# Nanobody variants against a DUF1579 domain-containing protein

Target, a DUF1579 domain-containing protein from Actinomycetes: MTTTSRPENHGRPGSADIPDGIPTTRPASLDRLDALTGTWEMEATFAAGYFGPGSPSVTGRDGRTTFEWLDGGFFLTQRFVNEHPAAPSGIAVIGPATDRAGLAVPGAFTQHYYDSRGVARVYQMTLDGGVWKVWREAPGFWQRYTGVISGDGDTITGAWEASADGQEWKHDFGLTYARAS

Starting nanobody (VHH): QVQLQESGGGLVQAGGSLKLSCTASGLIVGDVAMGWFRQIARKKREFVASISPLGTLTNYLDSVKGRFIISRDDAKNTLYLQMNSLKPEDTAVYYCAARLGFFGLVTEKTADYWGQGTQVTVSS

Modelled complex:
């Protein structure tokens, strides 16, 4: 049984850079992330040779991820697990993207990602019109995920892509989420 | 601009050792899959060793298993190939390569970046 808890929006501070004496409220655009809450089964699809010369194609269905609001409602936490030895387990924290003054940018989010390989990355994220985008622009290695949330909200179909510089993109691997029954 | 620069090649007697280095600029070595390939004269470039992002998976050409060790130093942004018990058959130009992707290991067909190569010559 998955419990979704989102605290009342009562202006709790989300940033140490918010000026004293100015009330803060939870950015309304965070409500968009409710579409992600709950527990999902992950299906990852990798082409032959992805994990090394001679490796077969792989469809991994042993992954599970849970999104829950952290108390206060400013950050959506994610915990994911995979049973396949080559697939990582880990956590992410998703919250408002901030400008240089530390103020939330409406409709823009960051995802701080950490996994069992020791990877730590910061992704940019949006969720607009049922389209979930996650991307990162590191030197020489850009990544993006585009996932489309189904009309009933129960499936997210998407894939990761990679690019050297954002101009040409290649398929990395497929990643589909289905709500756990 | 991504550049991969190999070094450490040279002449060595059979049974000896060499350590190759590949220093990257414009790319974080630990962030991507990296590998070593070699081109023996008049042959196609062949896979030698690979390492996944952050070093959790490695793979080796069968004929070098137990003799060659791939590794990296994230602080120096450098990939290594320690080559031990060298044989004349190991004589080749050695290339460093990188593959962009979340996971995976680099192959000849999936490599996105290549170095210029360093010559290794093993005399009998």
């Amino acid at each position: 049984m998955t419990t979704t808890s989102r605290p009342e929006n009562h202006g709790r501070p989300g940033s140490a850079d918010i000026p004293d004496g100015i009330p803060t409220t939870r950015p309304a655009s965070l409500d968009r992330l409710d579409a992600l809450t709950g527990t999902w089964e992950m299906e990852a699809t990798f082409a032959a040779g992805y994990f090394g010369p001679g490796s077969p194609s792989v469809t991994g269905r042993d992954g599970r991820t849970t999104f829950e609001w952290l108390d206060g409602g400013f950050f959506l936490t994610q915990r994911f697990v995979n049973e396949h030895p080559a697939a990582p387990s880990g956590i992410a924290v998703i919250g408002p993207a901030t400008d240089r003054a530390g103020l939330a940018v409406p409709g823009a989010f960051t995802q701080h990602y950490y996994d069992s390989r020791g990877v730590a990355r910061v992704y940019q994220m949006t969720l607009d019109g049922g389209v979930w985008k996650v991307w990162r622009e590191a030197p020489g290695f850009w990544q993006r995920y585009t996932g489309v949330i189904s009309g009933d909200g129960d499936t997210i179909t998407g894939a990761w892509e990679a690019s050297a510089d954002g101009q040409e993109w290649k398929h990395d691997f497929g990643l589909t989420y289905a709500r756990a029954s | 601009q991504v550049q991969l620069q190999e070094s450490g090649g040279g002449l060595v007697q059979a049974g000896g050792s060499l350590k190759l280095s590949c220093t990257a600029s414009g790319l974080i070595v630990g962030d991507v899959a990296m590998g070593w390939f070699r081109q023996i004269a008049r042959k196609k470039r062949e896979f030698v060793a690979s390492i996944s992002p952050l070093g959790t998976l490695t793979n080796y050409l069968d004929s070098v298993k137990g003799r060659f060790i791939i590794s990296r130093d994230d602080a120096k942004n450098t990939l290594y190939l320690q080559m031990n018990s060298l044989k004349p058959e190991d004589t080749a130009v050695y290339y460093c390569a990188a593959r962009l992707g979340f996971f995976g290991l680099v192959t000849e067909k999936t490599a996105d970046y290549w170095g210029q190569g360093t010559q290794v010559t093993v005399s009998s």

The site combined target strands bearing aromatic residues (F46, F141, W160, F173) and charged ones (R121, R136, K170, D172) with loops around Y50, R117 and G140. All three nanobody CDRs reached it. Numbering is sequential along each chain, with no antibody scheme applied.

All structures and binding outcomes were computed, and none was measured experimentally. Every mutation was in the nanobody, and each variant was made from and compared with the reference, the best design up to that point.

## L100P

L100 in CDR3 rested against target F141, S163 and A164. Carrying L100P, the binder formed a weaker predicted interaction than the reference. Proline kept only F141, while binder L27 and D31 lost packing on target G140 and F141. Its short, rigid ring probably could not span the patch.

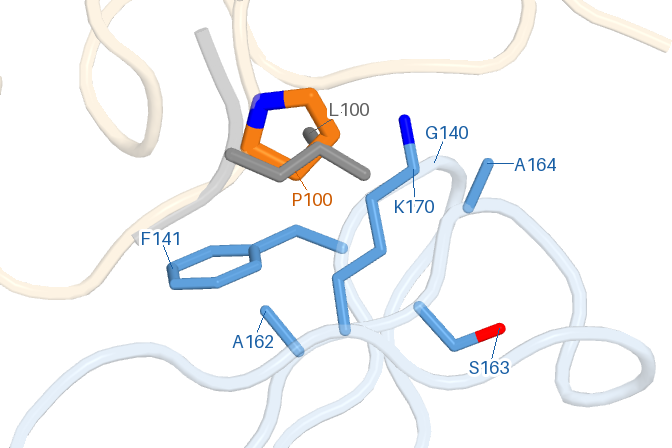
L100P near target F141, S163 and A164, with the old side chain gray, the new one orange and target residues blue. In every panel, a dashed line is a polar contact in that particular model; the discussion ignores those that don't recur across predictions.

## L100R

L100R put a long, charged side chain on the same patch. The variant was predicted to be neither stronger nor weaker than the reference. Arginine retained leucine's contacts, although it lay near the like-charged target K170. Its aliphatic stem likely stood in for leucine.

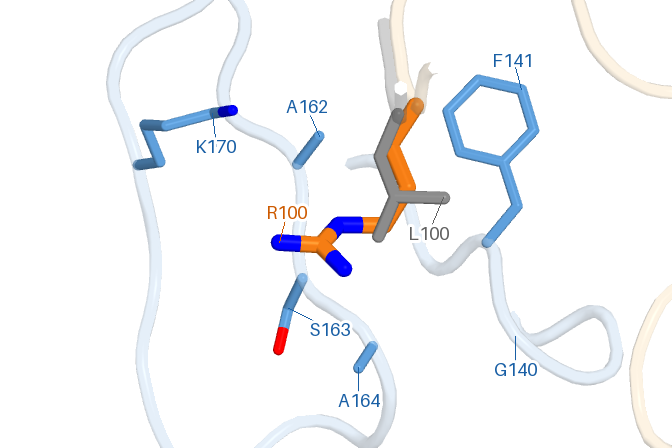
L100R near target F141, S163, A164 and K170.

## L27T+L100N

L27 in CDR1 lay against target G140, and L100 against target F141, S163 and A164. With both replaced, predicted affinity fell sharply. The complex could not be modelled reliably, so new contacts were unknown. Losing nonpolar bulk may have mattered, but neither mutation was isolated.

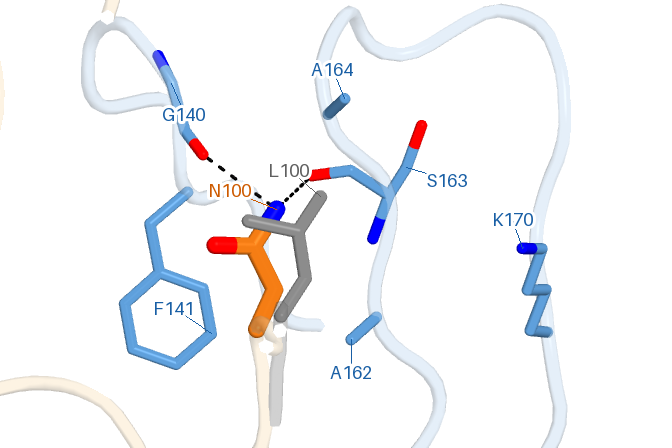
The L100N site near target F141, S163 and A164.

## L54Y+F102Q+L105I

L54 in CDR2 touched target G118 and V119. In CDR3, F102 contacted target Y113, R117, W160 and F173, and L105 met target Y50 and F51. Set against the reference, the variant showed superior predicted binding and became the new reference.

Y54 lay on target R117 and V119 and hydrogen-bonded to R121. Q102 kept target W160 and F173 and the backbone hydrogen bonds to R117 and D172, while I105 added target G52. Polar groups may have suited the charged surroundings, but no single mutation could be credited.

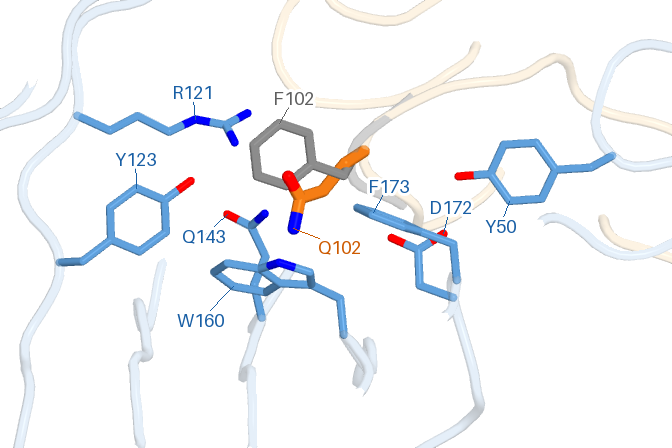
F102Q near target Q143, W160, D172 and F173.

## P53V+F103V

P53 in CDR2 had no stable contact, whereas F103 in CDR3 nestled among target F46, Y50, P88 and F173. The predicted effect of the pair was unfavorable. V53 only grazed the target, and binder Y54 lost its bond to target R121. V103 lost target P88 and its backbone hydrogen bond to Y50, although binder G104 gained one. Valine probably underfilled this aromatic pocket, though P53V may have contributed.

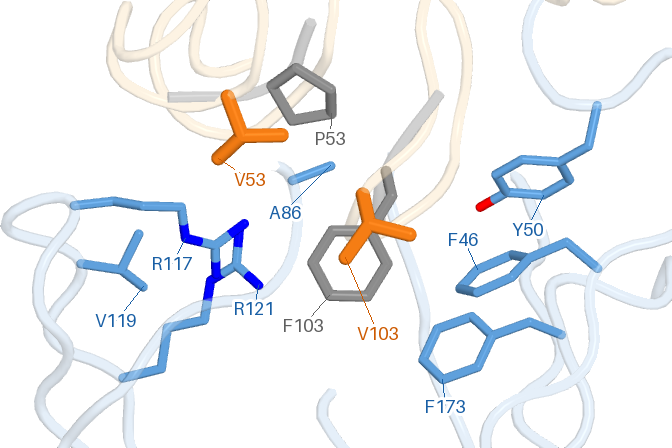
F103V and P53V near target F46, Y50, F173, R117 and V119.

## Y54F+I105W

Y54 hydrogen-bonded to target R121, and I105 covered target F51 and G52 while pairing with the Y50 backbone. Carrying both mutations, the binder matched the reference in predicted strength. F54 kept its packing without the hydrogen bond, and W105 bonded to the backbone of target F51 instead of Y50. The tyrosine hydroxyl appeared dispensable, unless the two effects canceled.

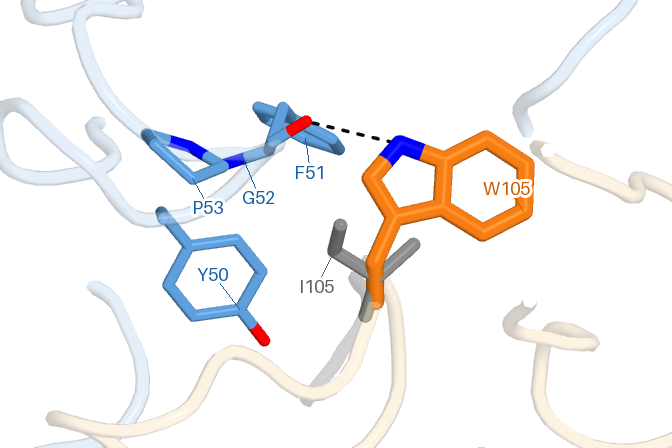
I105W near target Y50, F51, G52 and P53.

## L27K+F103L

L27 lay on target G140, and F103 filled the aromatic pocket. The variant was predicted to be the weaker binder. K27 merely brushed target P139. Like valine, L103 lost target P88 and the Y50 hydrogen bond, suggesting that the pocket preferred a ring, although the lysine could also explain the decline.

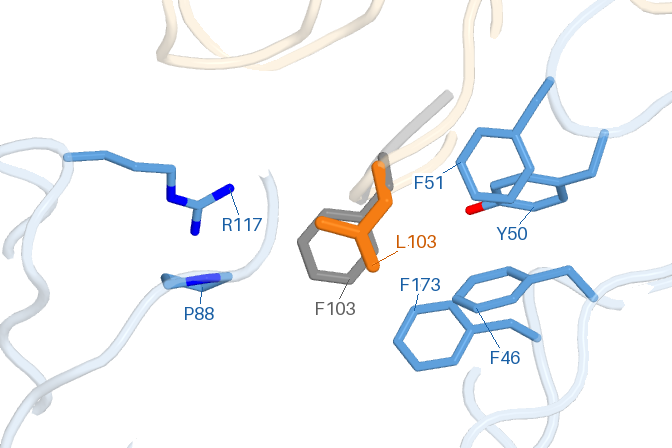
F103L near target F46, Y50, P88 and F173.

## Y113M

Binder Y113 in CDR3 hydrogen-bonded to the backbone of target G140. With methionine there, predicted affinity held steady. M113 only skimmed target G140 and A164, while binder I28 gained contact with target P139. The lost bond seemed either minor or compensated.

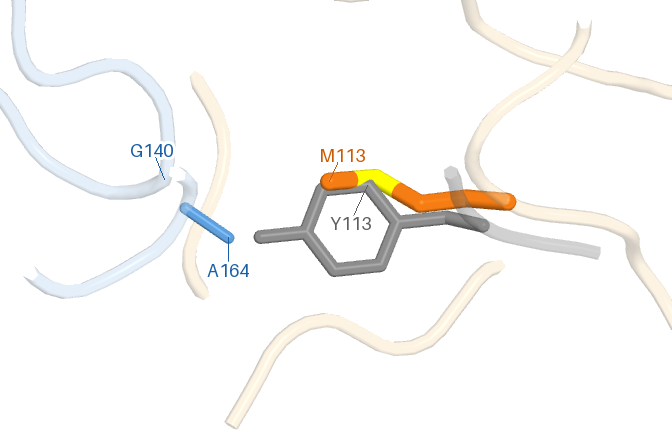
Y113M near target G140 and A164.

## G26I+Y54F+G101L

G26 in CDR1 paired with the backbone of target G140, Y54 bonded to target R121, and G101 in CDR3 lightly touched target Y50, F141, A162 and D172. Predicted binding was indistinguishable from that of the reference.

I26 traded its hydrogen bond for packing on target P139, F54 leaned on target R121, and L101 met target Y50. Binder L27 and R99 lost packing on target G140 and Y50, respectively, so gains and losses may have balanced.

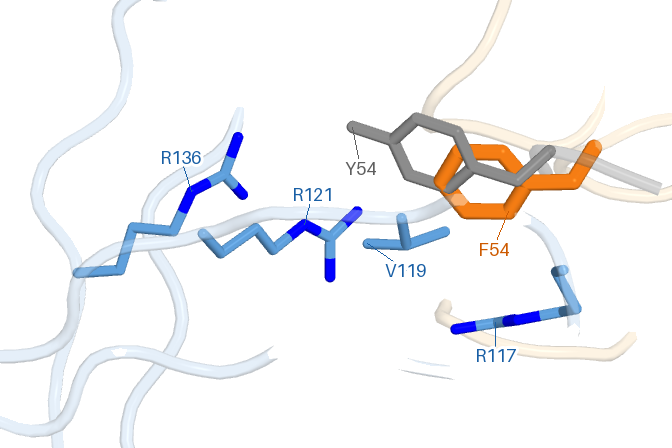
Y54F near target R117, V119 and R121.

## R99K+D112Y

In CDR3, R99 lay against target Y50, bonded to its backbone and approached the like-charged target K170, with which D112 formed a salt bridge. The predicted verdict was favorable, and the variant became the reference.

K99 kept the Y50 contacts without the close approach to K170. Y112 lay across target A164 and K170, although binder I105 lost target F51. Reduced repulsion and new aromatic packing plausibly outweighed the salt bridge, but their shares were unresolved.

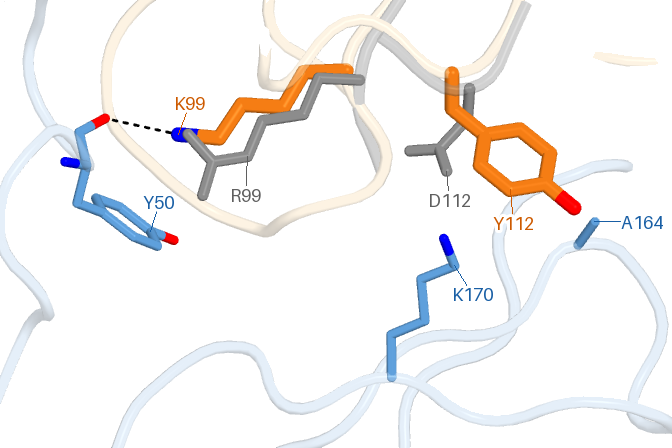
R99K and D112Y near target Y50, A164 and K170.

## I105L

I105 now touched only target G52. Carrying I105L, a return to the starting residue, the binder formed a stronger predicted interaction and became the reference. L105 regained target F51 and the backbone pairing with Y50, and framework F47 reached target P53. Leucine, which branches farther from the backbone, probably fitted this loop better in the altered CDR3.

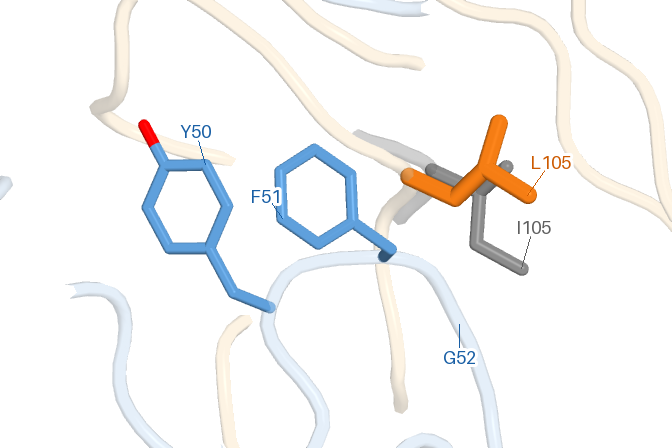
I105L near target Y50, F51 and G52.

## L27Y

L27 still rested on target G140. The L27Y variant was predicted to bind more weakly than the reference. Tyrosine made only glancing contact with target P139 and G140, and binder G26 lost its backbone bond to G140. As threonine and lysine had hinted, leucine's shape and nonpolar character seemed to suit this loop.

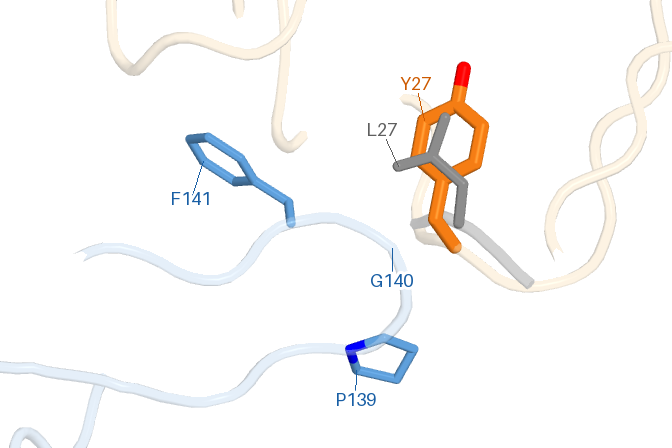
L27Y near target P139, G140 and F141.

## V32E

V32 in CDR1 sat against target F141. With glutamate there, predicted affinity dropped steeply. E32 still touched F141, but binder D31 no longer did. That small change hardly explained so large a loss; the cost of placing a carboxylate against a nonpolar ring, beside the acidic D31, may have.

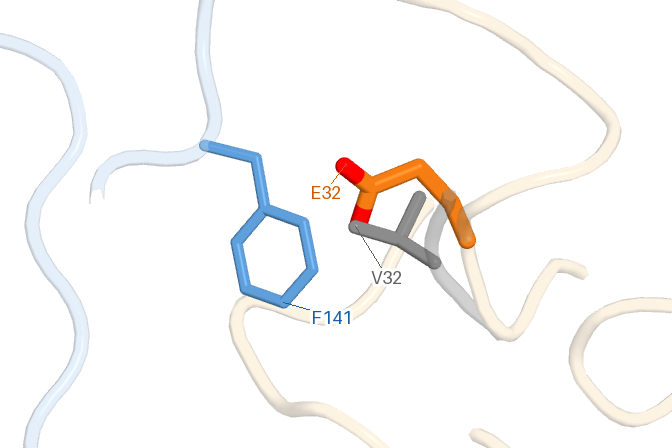
V32E near target F141.

## Y54V+G104D+T107N

Y54 covered target R117 and V119. In CDR3, G104 lightly touched target Y50 and F51, and T107 lay on target G52 and P53. Against the reference, predicted binding was inferior.

V54 exchanged target R117 for G118, D104 only grazed target Y50, and N107 bonded to the backbone of target G49. Binder K99 lost its hydrogen bond to target Y50, and F47 left target P53. CDR3 may have shifted, but no mutation could be singled out.

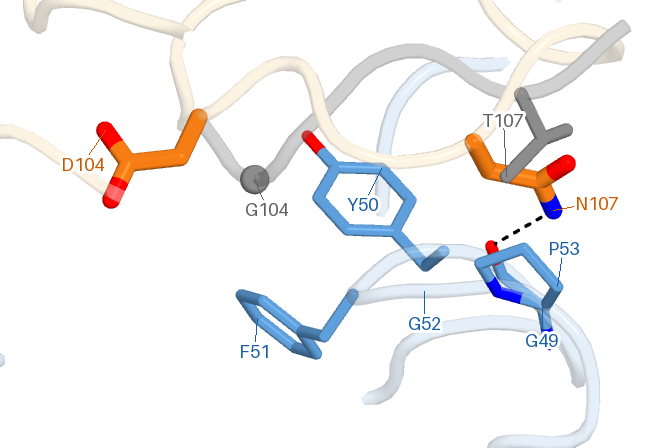
T107N and G104D near target G49, Y50, F51, G52 and P53.

## G104L

G104, at the edge of target Y50 and F51, was replaced alone. The predicted effect was strongly unfavorable. L104 reached target A86, but binder K99 and F47 lost the same contacts as in the variant carrying G104D. Glycine probably allowed a loop conformation or close fit that larger residues disturbed.

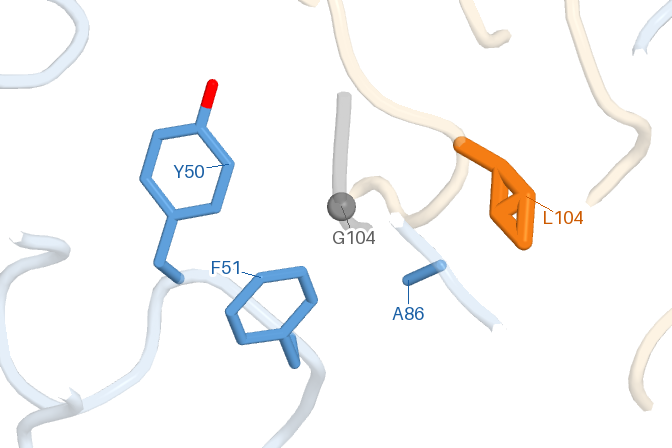
G104L near target Y50, F51 and A86.

## G101D

G101 lay in light contact with target Y50, F141 and D172. Carrying G101D, the binder formed a weaker predicted interaction. Aspartate took over packing on target Y50 from binder K99 and sat close to the acidic target D172. Because leucine had been tolerated here in combination, charge repulsion was a likelier cause than size.

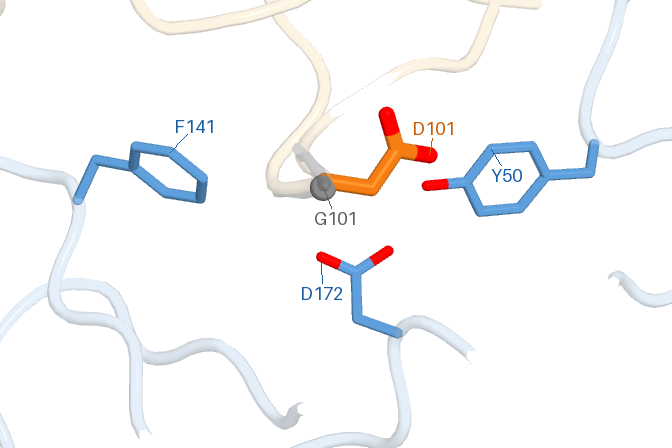
G101D near target Y50, F141 and D172.

## D31M

D31 in CDR1 formed salt bridges with target R121 and R136 and touched F141. The D31M variant was predicted to be the weaker binder. Methionine only brushed target R136, A138 and F141, presumably leaving the arginines without their complementary charge.

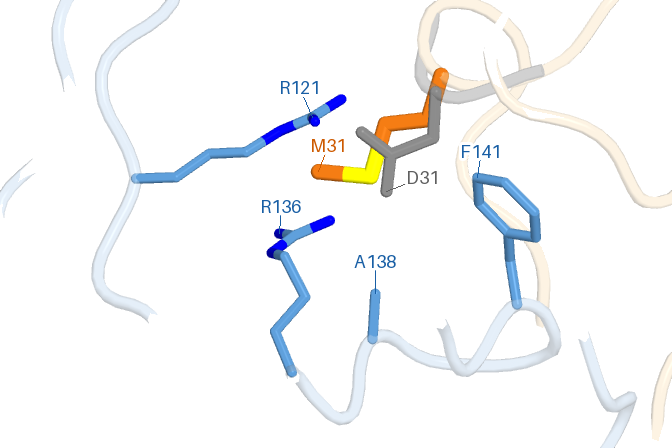
D31M near target R121, R136, A138 and F141.

## Final design

The best design carried L54Y+R99K+F102Q+D112Y, with leucine restored at position 105. Its interface was modelled with confidence, and its predicted binding was far better than that of the starting nanobody.

Final sequence: QVQLQESGGGLVQAGGSLKLSCTASGLIVGDVAMGWFRQIARKKREFVASISPYGTLTNYLDSVKGRFIISRDDAKNTLYLQMNSLKPEDTAVYYCAAKLGQFGLVTEKTAYYWGQGTQVTVSS

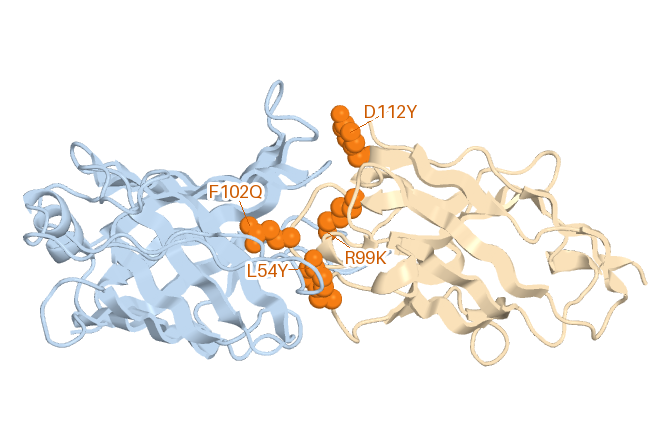
The whole final complex, with the target pale blue, the binder pale orange and side chains that differ from the start as orange spheres.

## What the target favored

In CDR3, the predictions favored an aromatic residue at 103 for the pocket of target F46, Y50, P88 and F173, although it was only replaced in combination. Glycine at 104 and leucine at 105 suited the target's Y50 loop, and position 100 needed enough aliphatic length to span target F141, S163 and A164. In CDR1, L27 and V32 supplied nonpolar contact with target G140 and F141, and the acidic D31 matched target R121 and R136.

An aromatic residue at 54, Q102, K99 and Y112 were favored as parts of combined changes, while position 113 tolerated methionine. The predictions argued against acidic residues at 32 and 101, side chains at 104, proline at 100, tyrosine at 27, smaller residues at 103 and loss of the charge at 31.